# Designing a minibinder against a MarR family regulator

The target is a MarR family winged helix-turn-helix transcriptional regulator from Mycobacteriales.

Target sequence: MTGSIRNDDALNSLVAPVIELHAEFVQAARVISGPHSLTPAQWQVLGAIVEQPYPVAEIARTIGLGLARQSVQRVADDLVARGWAYWRNNPKHRKAKLLVPTPRGAAAVSDMRRDYHDWALRVGAAIGADQLAEFQHIVETLVAASQDFRADYSAPTDG

Starting minibinder sequence: PFFFFPFLFISYEYLQFLLAFIMSQLGRSGGSLDDESKREIRSELEELAEELVEVEESGSPDREERFEDIYQELVDILRKIRRS

The predicted pose of the binder on its target:
């Protein structure tokens, strides 16, 4: 790198592309889920329960990142109302019902998994395995560097 | 099991951040945009901010879908600013 780009400027320039990348993932999800009359959020909740039923609280923890339980509850209720899932009593917690996919819901997730795989193969081929591995490593390094900053920032200092 | 990605939910807080970020980009990166274009974009952002509050306060069952729509419009504006 010549002296025309500083590290803080280069890092700041990543914010918009990262936002755009996430928007593209959401759009790709719309293309895959739309033919089933499912939104990306509905797909995400339905996908979280196809291997094992879960209560809403567990679904929210599985999806992660501070997702509000009530947002997952609204989507789950809609899935049930539209016949993609149903509530089952939870033998371990009498008040926290399990969300269970219907056969229709499970079939939709199976189809969407196939379409996701096709998307991943096509997009991955356009970039190439070496470039994808390098990108993954760069992302992991950025995450680690920020984690180190947070640890040092919180470290005790002399009074 | 995951199929696609986390973050297919678009939160109110993230949209508030995105509005602020795009407004900041308009002030910095919109230097090639004329003043009329900047005003039009700012008005568009203000309308989306009002819609965001309305959607959050309404408690509507389509809240998440409307958030996703606002998200895509905000990203479109960001792309417009960056290309100018």
């Amino acid at each position: 790198m010549t002296g025309s780009i500083r590290n803080d400027d280069a890092l700041n320039s990543l914010v918009a592309p990262v936002i755009e990348l996430h928007a593209e993932f959401v759009q790709a999800a719309r293309v895959i889920s739309g033919p089933h009359s499912l939104t990306p959020a509905q797909w995400q909740v339905l996908g979280a329960i196809v291997e094992q039923p879960y209560p809403v609280a567990e679904i929210a923890r599985t999806i992660g990142l501070g997702l509000a339980r009530q947002s997952v509850q609204r989507v789950a209720d809609d899935l049930v109302a539209r016949g993609w899932a149903y509530w089952r009593n939870n033998p371990k917690h009498r008040k926290a019902k399990l969300l269970v996919p219907t056969p229709r819901g499970a079939a939709a997730v199976s189809d969407m998994r196939r379409d996701y795989h096709d998307w991943a193969l096509r997009v991955g081929a356009a970039i190439g395995a070496d470039q994808l591995a390098e990108f993954q490593h760069i992302v992991e390094t950025l995450v680690a560097a920020s984690q180190d900053f947070r640890a040092d920032y919180s470290a005790p200092t002399d009074g | 099991p995951f199929f696609f990605f986390p973050f297919l939910f678009i939160s109110y807080e993230y949209l508030q951040f995105l509005l602020a970020f795009i407004m900041s980009q308009l002030g910095r990166s919109g230097g090639s945009l004329d003043d009329e274009s900047k005003r039009e974009i700012r008005s568009e952002l203000e309308e989306l901010a009002e819609e965001l509050v309305e959607v959050e306060e309404s408690g509507s069952p389509d809240r998440e879908e409307r958030f996703e729509d606002i998200y895509q419009e905000l990203v479109d504006i960001l792309r417009k600013i960056r290309r100018s």

All structures and binding changes here come from a computational model that judges predicted interfaces; none is measured.

## 1. Arginine in place of Glu68

Glu68, on the binder's third helix, lies against the target's Val26, Arg30 and Pro40 and forms a salt bridge with Arg30. How does arginine in its place affect binding?

Prediction: Unfavourably; binding suffers. Arg68 still reaches Val26 and Arg30, but it sets one positive charge beside another, and that repulsion is the likely cost. The starting design remains the current lead.

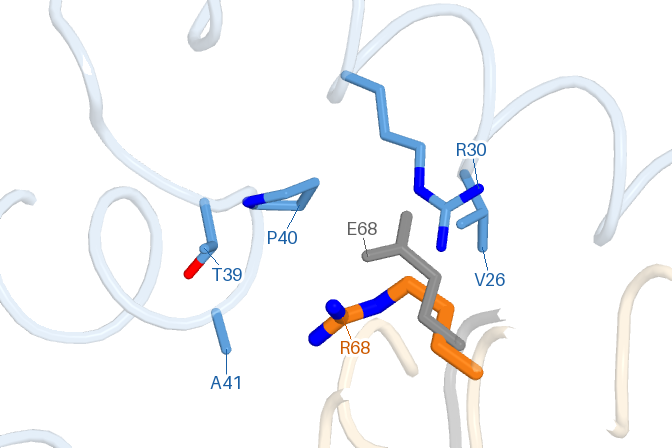
Arginine (orange) in place of Glu68 (gray), with target residues including Val26, Arg30 and Pro40 in blue. The close-ups each come from a single predicted structure, whose polar contacts are dashed; some don't hold up in repeat predictions, and the text doesn't count them.

## 2. Arginine in place of Pro6

Pro6, in the binder's N-terminal loop, only grazes the target's Gln44. Would a mutant with arginine here bind more weakly than the current lead, or more strongly?

Prediction: Far more weakly, most likely. The mutant cannot be placed reliably on the target, so no contacts explain the loss. Proline restricts the backbone and may hold its hydrophobic neighbours in position. Pro6 stays.

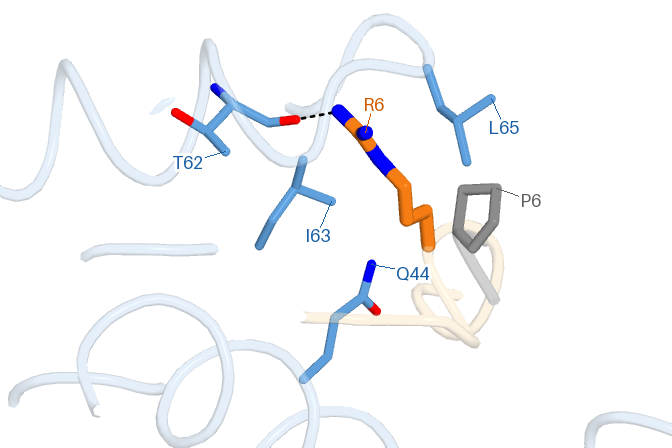
Arginine in place of Pro6, with the target's Gln44, Thr62, Ile63 and Leu65.

## 3. Tyrosine in place of Phe5

In the same loop, Phe5 nestles among the target's Phe25, Tyr116 and Trp119. What is the likely effect of tyrosine in its place?

Prediction: Likely a loss in binding. The modelled pose is too uncertain to interpret. Tyrosine adds only a hydroxyl, but burying a polar group among these aromatic rings could be costly. The mutation is dropped.

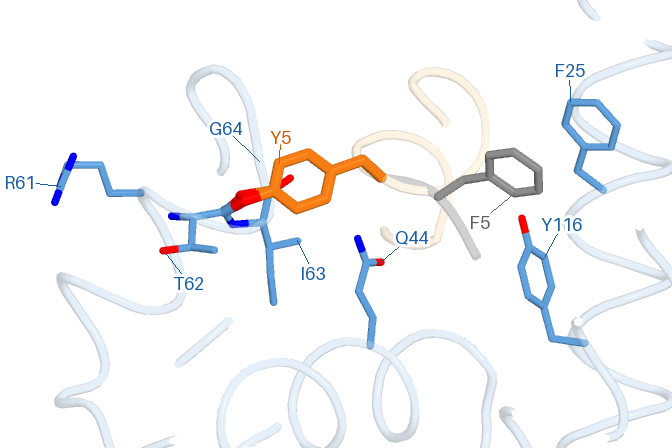
Tyrosine in place of Phe5, with target residues including Phe25, Gln44 and Tyr116.

## 4. Glutamate in place of Tyr71

Tyr71, on the binder's third helix, rests against the target's His22, Ala23 and Val26, hydrogen bonding to His22 and the backbone of Ala23. Weaker or stronger: the binder with glutamate here?

Prediction: Stronger. Glu71 keeps the His22 hydrogen bond and still touches Ala23. Elsewhere, the binder's Ile10, Glu64 and Val75 gain contacts with the target's His22, Ala41 and Glu20, respectively. A smaller hydrogen-bonding side chain may let the surrounding surfaces settle together. This mutant becomes the current lead.

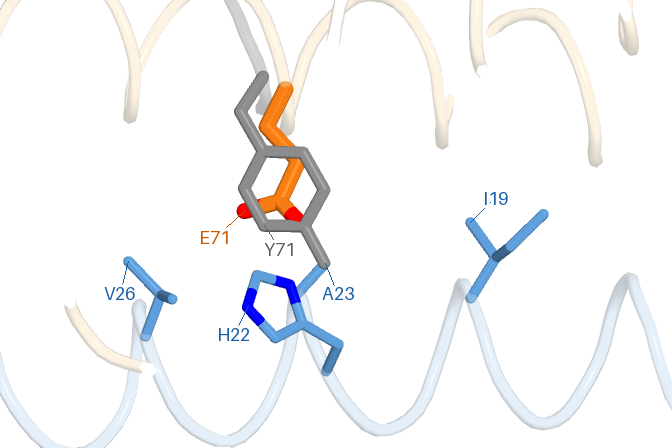
Glutamate in place of Tyr71, with the target's Ile19, His22, Ala23 and Val26.

## 5. Proline in place of Phe4

In the current lead, loop residue Phe4 leans on the target's Gln44. Does proline here give the target a stronger partner?

Prediction: No, an equivalent one. Pro4 meets the target's Trp43, while the binder's Phe3 and Phe9 lose touch with the target's Tyr116 and Val72, respectively. The salt bridge from binder Arg79 to target Glu20 also goes. A stiffer loop may offset these losses. The lead is unchanged.

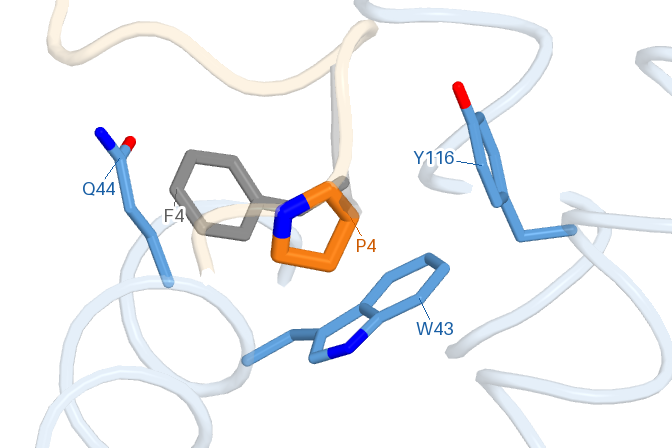
Proline in place of Phe4, with the target's Trp43, Gln44 and Tyr116.

## 6. Asparagine in place of Phe7

The binder's loop residue Phe7 contacts the target's His22 and Leu65, and its backbone hydrogen bonds to His22. Does binding rise with asparagine here?

Prediction: No, it falls. Asn7 only skims the target's His22, Gln44 and Leu65, the hydrogen bond disappears, and binder Phe3 leaves target Tyr116. A small polar side chain probably cannot seat the loop as the ring does. Phe7 is retained.

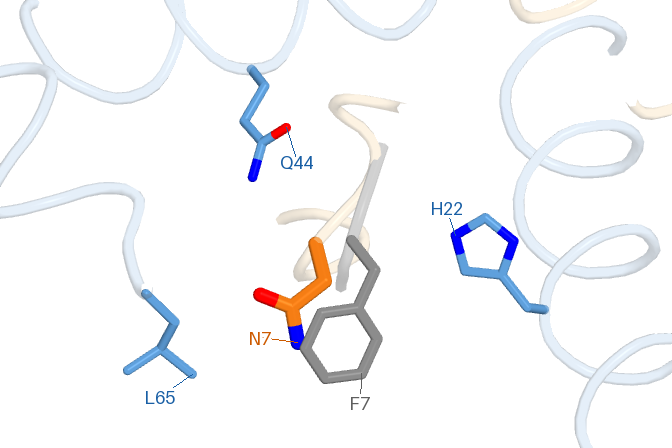
Asparagine in place of Phe7, with the target's His22, Gln44 and Leu65.

## 7. Valine in place of Leu18

Leu18, on the binder's first helix, sits against the target's Ile19. How does valine in its place affect binding?

Prediction: Favourably; binding improves. Val18 keeps the Ile19 contact. The binder's Tyr14 and Phe17 now reach the target's His22 and Val15, respectively, although binder Val75 parts from target Glu20. The shorter side chain plausibly lets the helix lie closer. This mutant is the new lead.

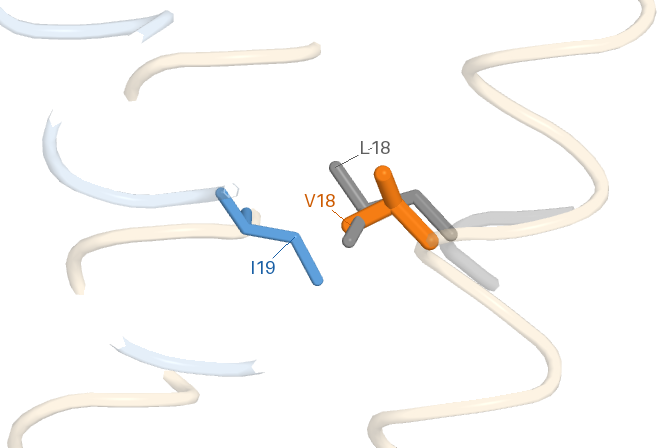
Valine in place of Leu18, with the target's Ile19.

## 8. Mutations at Ser11, Gly59 and Arg83

The binder's Ser11 and Gly59 lie in loops and Arg83 on the third helix, none in steady contact with the target. Would a mutant with proline in place of Ser11, asparagine in place of Gly59 and tyrosine in place of Arg83 bind more weakly or more strongly?

Prediction: More strongly, most likely. Of the three, only Tyr83 even brushes the target, at Glu20. Binder Glu64 gains a hydrogen bond to target Ser71 and binder Arg82 meets target Pro17, while binder Tyr14 loses target His22. These shifts do not clearly explain the gain, and no single mutation can take the credit. All three are carried forward.

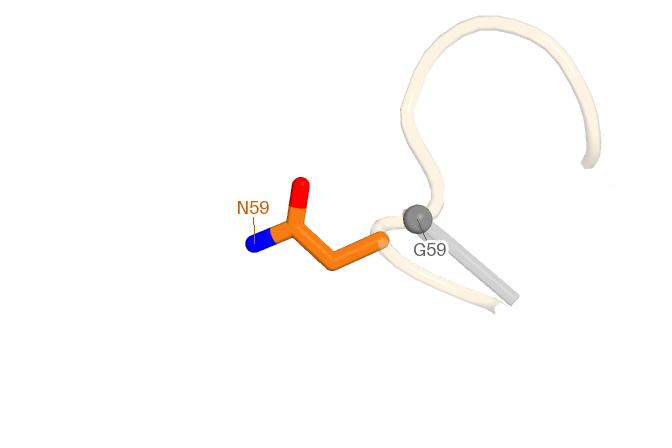
Asparagine in place of Gly59, with no target residue near enough to draw.

## 9. Proline in place of Phe4, in a new setting

The binder's Phe4 now rests on the target's Trp43. What is the likely effect of proline here in the updated lead?

Prediction: Likely no real change. Pro4 keeps the Trp43 contact and adds packing and a backbone hydrogen bond with the target's Tyr116. These may simply make up for losing the larger ring. The mutation is not kept.

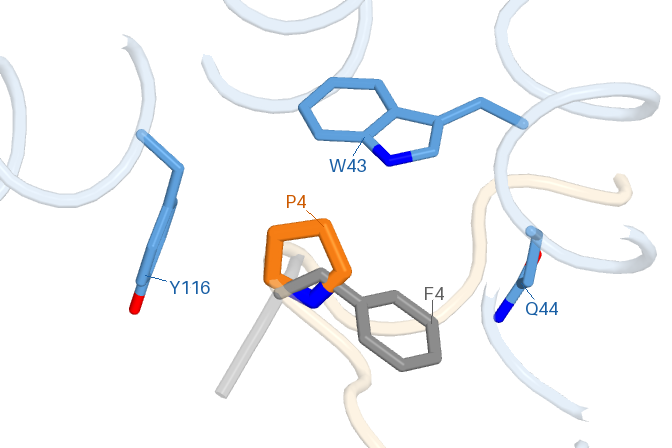
Proline in place of Phe4, with the target's Trp43, Gln44 and Tyr116.

## 10. Mutations at Phe4, Ala20 and Glu68

Binder Phe4 touches target Trp43, Ala20 on the binder's first helix has no steady partner, and binder Glu68 meets the target's Val26 and Pro40 while pairing with Arg30. Weaker or stronger: the binder with proline in place of Phe4, serine in place of Ala20 and isoleucine in place of Glu68?

Prediction: Neither. Pro4 meets target Tyr116, Ser20 stays unengaged, and Ile68 covers Val26, Arg30 and Pro40. Binder Glu65 picks up a salt bridge to Arg30, but the binder's Phe9 and Glu64 lose hydrogen bonds to the target's Gln44 and Ser71. Gains and losses appear to cancel, and the lead stands.

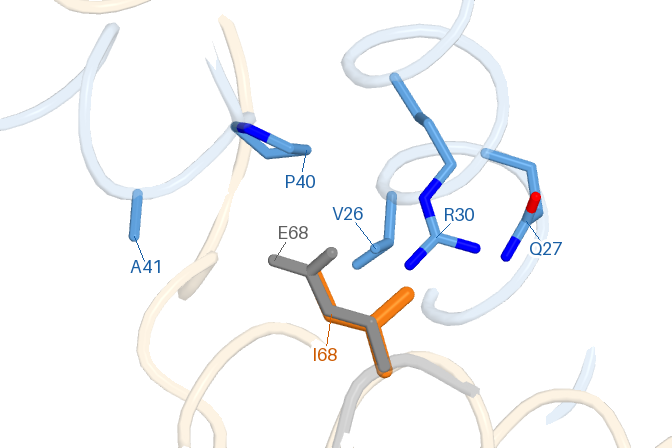
Isoleucine in place of Glu68, with target residues including Val26, Arg30 and Pro40.

## 11. Isoleucine in place of Pro61

Pro61, in the loop before the binder's third helix, just reaches the target's Arg74. Does isoleucine here make a stronger partner?

Prediction: No, a comparable one. Ile61 lies against target Asp78, while binder Arg63 stops packing against Arg74. This looks like an even trade, and Pro61 stays.

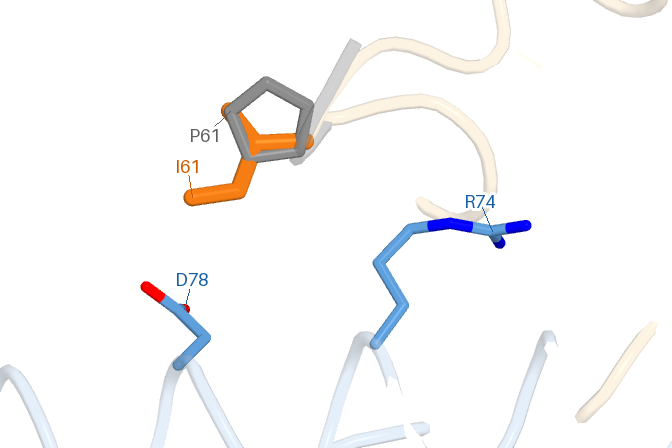
Isoleucine in place of Pro61, with the target's Arg74 and Asp78.

## 12. Threonine in place of Ser60

The neighbouring binder residue, Ser60, also makes only glancing contact with target Arg74. Does binding rise with threonine in its place?

Prediction: No, it stays flat. Thr60 is just as peripheral, so its extra methyl group probably has little to do. Binder Glu65 gains contact with target Thr39, and binder Glu64 loses its hydrogen bond to target Ser71. The lead is unchanged.

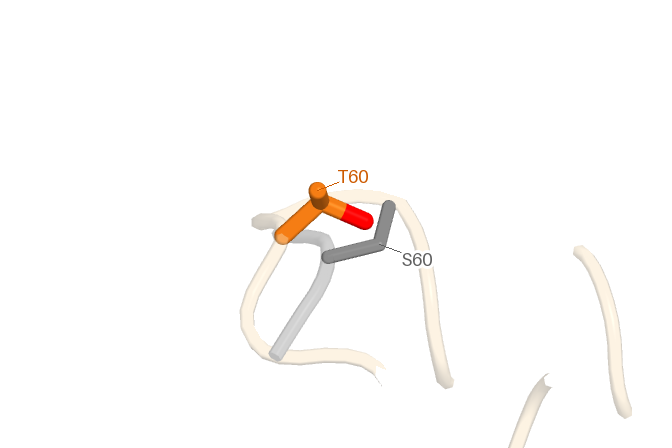
Threonine in place of Ser60, with no target residue near enough to draw.

## 13. Isoleucine in place of Glu68

The binder's Glu68 still lies on the target's Val26 and Pro40 and pairs with Arg30. How does isoleucine here, on its own, affect binding?

Prediction: Neutrally; binding is essentially unaltered. Ile68 touches all three residues and binder Glu65 again bridges to Arg30, though hydrogen bonds to the target's Ser71 and Gln27 are lost. The salt bridge at position 68 thus seems replaceable, which points to repulsion as arginine's problem in the first mutant. Glu68 stays.

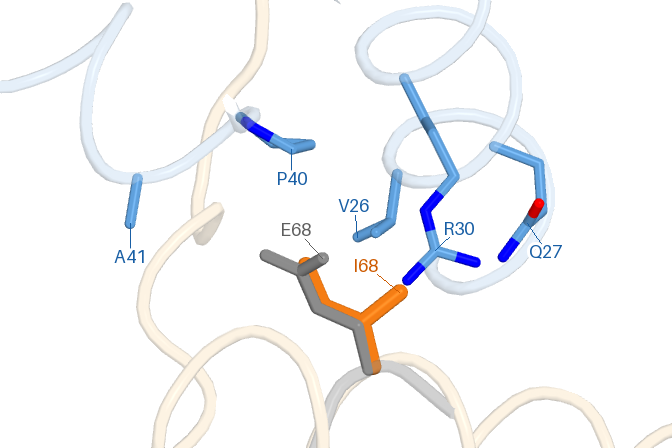
Isoleucine in place of Glu68, with the target's Val26, Gln27, Arg30, Pro40 and Ala41.

## 14. Leucine in place of Ile41

Ile41, on the binder's second helix, makes no lasting contact with the target. Would the leucine mutant bind more weakly or more strongly?

Prediction: Probably neither; the two are roughly equal. Leu41 also stays off the interface, so a similar hydrophobic side chain would be expected to matter little. Binder Tyr83 gains a hydrogen bond to target Glu20 without evident benefit. The mutation is set aside.

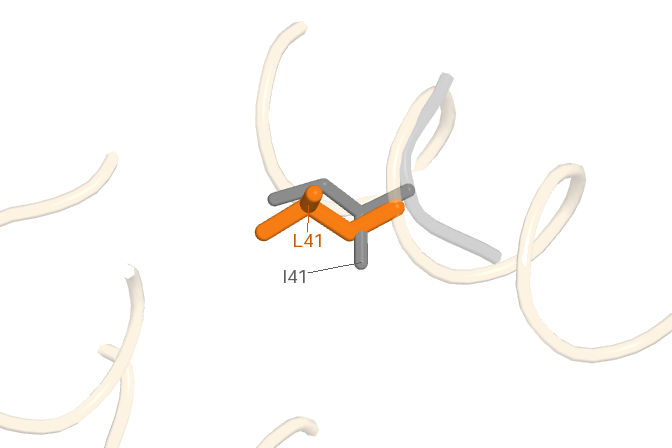
Leucine in place of Ile41, with no target residue near enough to draw.

## 15. Tryptophan in place of Val18

Val18, on the binder's first helix, contacts the target's Ile19. What is the likely effect of tryptophan in its place?

Prediction: Likely a large loss in binding. Trp18 reaches the target's Val15 as well as Ile19, but the binder's Phe17 and Phe21 lose their contacts with target Val15 and Ala16, respectively. The hydrogen bond from binder Gln72 to target Gln27 also breaks. The bulky ring probably props the helix away, which fits the predicted order of valine, then leucine, then tryptophan. Val18 is retained.

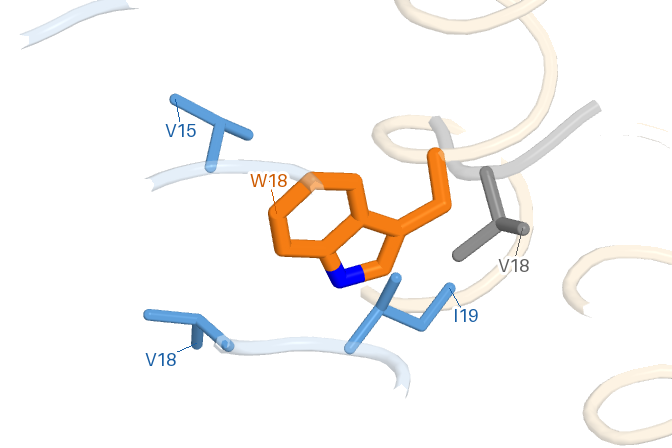
Tryptophan in place of the binder's Val18, with the target's own Val15, Val18 and Ile19.

## 16. Leucine in place of Phe2

Phe2, near the tip of the binder's N-terminal loop, has no consistent target contact. Weaker or stronger: the binder with leucine here?

Prediction: Neither. Leu2 lightly brushes target Tyr116, and binder Glu65 gains contact with target Thr39. Neither side chain at position 2 seems to contribute much, and the lead stands.

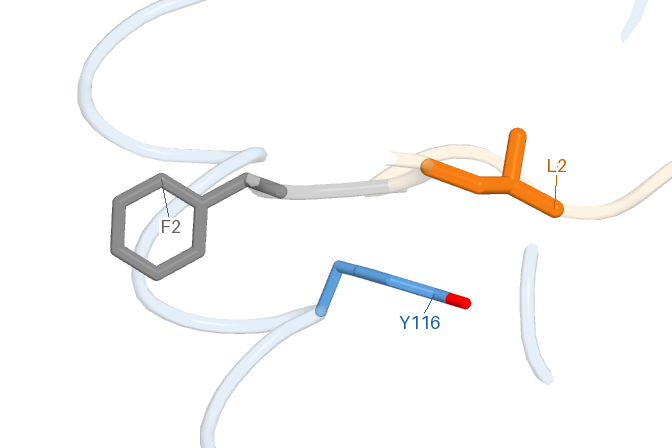
Leucine in place of Phe2, with the old binder laid onto the new pose and the target's Tyr116 shown.

## 17. Mutations at Phe3, Phe4 and Leu74

The backbone of binder Phe3 hydrogen bonds to target Tyr116, binder Phe4 rests on target Trp43, and Leu74 on the binder's third helix has no steady target contact. Do leucine in place of Phe3, proline in place of Phe4 and methionine in place of Leu74 give a stronger partner?

Prediction: No, an equivalent one. Leu3 meets target Ala48, Pro4 touches Trp43 and Tyr116, and Met74 remains unengaged. Binder Pro1 also reaches Ala48, while binder Phe2 finds Trp43 and forms a backbone hydrogen bond with target Gly47. The loop tip may have several similarly good arrangements. None of the mutations is kept.

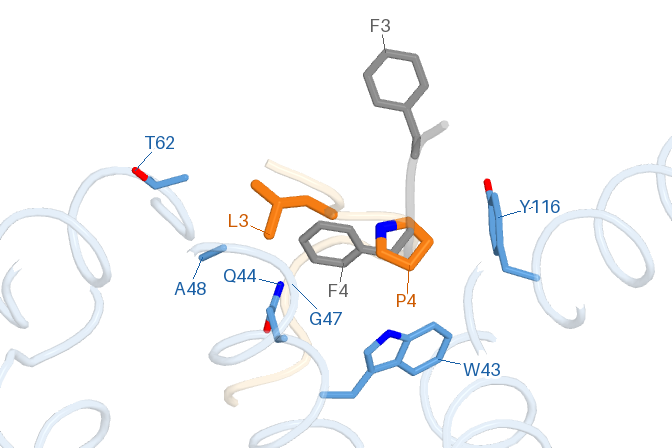
Proline in place of Phe4 and leucine in place of Phe3, with target residues including Trp43, Gly47, Ala48 and Tyr116.

## 18. Tyrosine in place of Phe3

The binder's Phe3 engages target Tyr116 through its backbone. Does binding rise with tyrosine in its place?

Prediction: No, it stays level. Tyr3 lies against target Arg113 instead, again suggesting that the loop tip can swap partners at little cost. The lead is unchanged.

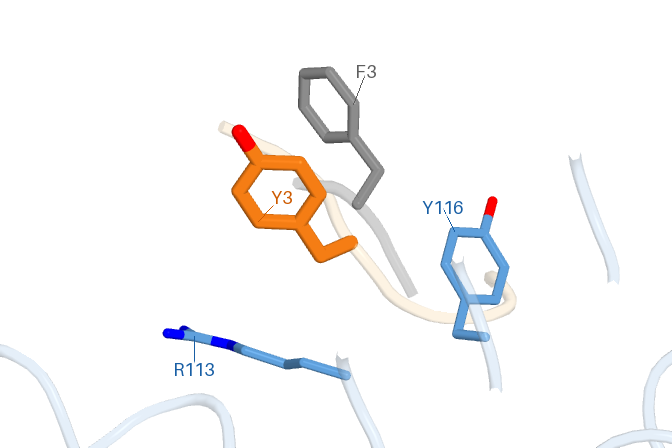
Tyrosine in place of Phe3, with the target's Arg113 and Tyr116.

## The final design and what the target wants

The best design is mutant 8, which is predicted to bind far better than the start and has a confidently modelled interface. It carries proline in place of Ser11, valine in place of Leu18, asparagine in place of Gly59, glutamate in place of Tyr71 and tyrosine in place of Arg83.

Final sequence: PFFFFPFLFIPYEYLQFVLAFIMSQLGRSGGSLDDESKREIRSELEELAEELVEVEESNSPDREERFEDIEQELVDILRKIRYS

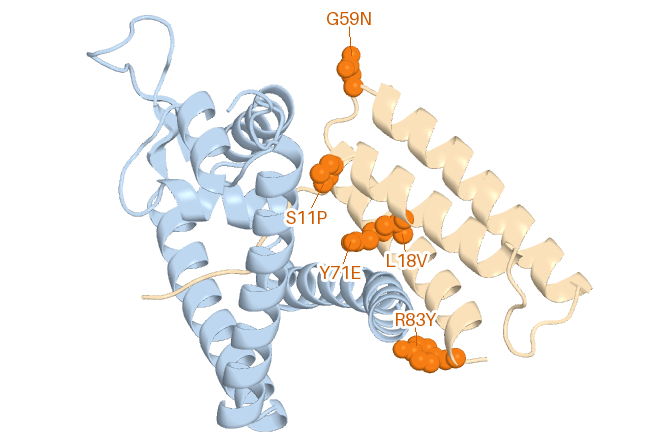
The whole final complex, with the target in pale blue, the binder in pale orange and the side chains that differ from the start as orange spheres.

The predictions favor a hydrophobic N-terminal loop on the binder, with Phe5 among the target's Phe25, Tyr116 and Trp119, followed by Pro6 and Phe7. The binder's Leu8 and Phe9, never mutated here, pack extensively and hydrogen bond through their backbones to target Gln44. Binder positions 2 to 4 tolerate the substitutions tried.

On the binder's first helix, they favor a compact hydrophobic residue at position 18 against target Ile19, apparently leaving room for Phe17 and Phe21 to reach the target's Val15 and Ala16. On the third helix, they prefer glutamate to tyrosine at position 71, facing target His22, and accept glutamate or isoleucine at position 68. In the final model, the binder's Glu64, Glu68 and Asp69 pair with the target's Arg74 or Arg30, and the binder's Arg79 and Arg82 pair with target Glu20.

The predictions argue against a hydroxyl on the ring at binder position 5, arginine at 6, a small polar residue at 7, bulk at 18, and a positive charge at 68 beside the target's Arg30.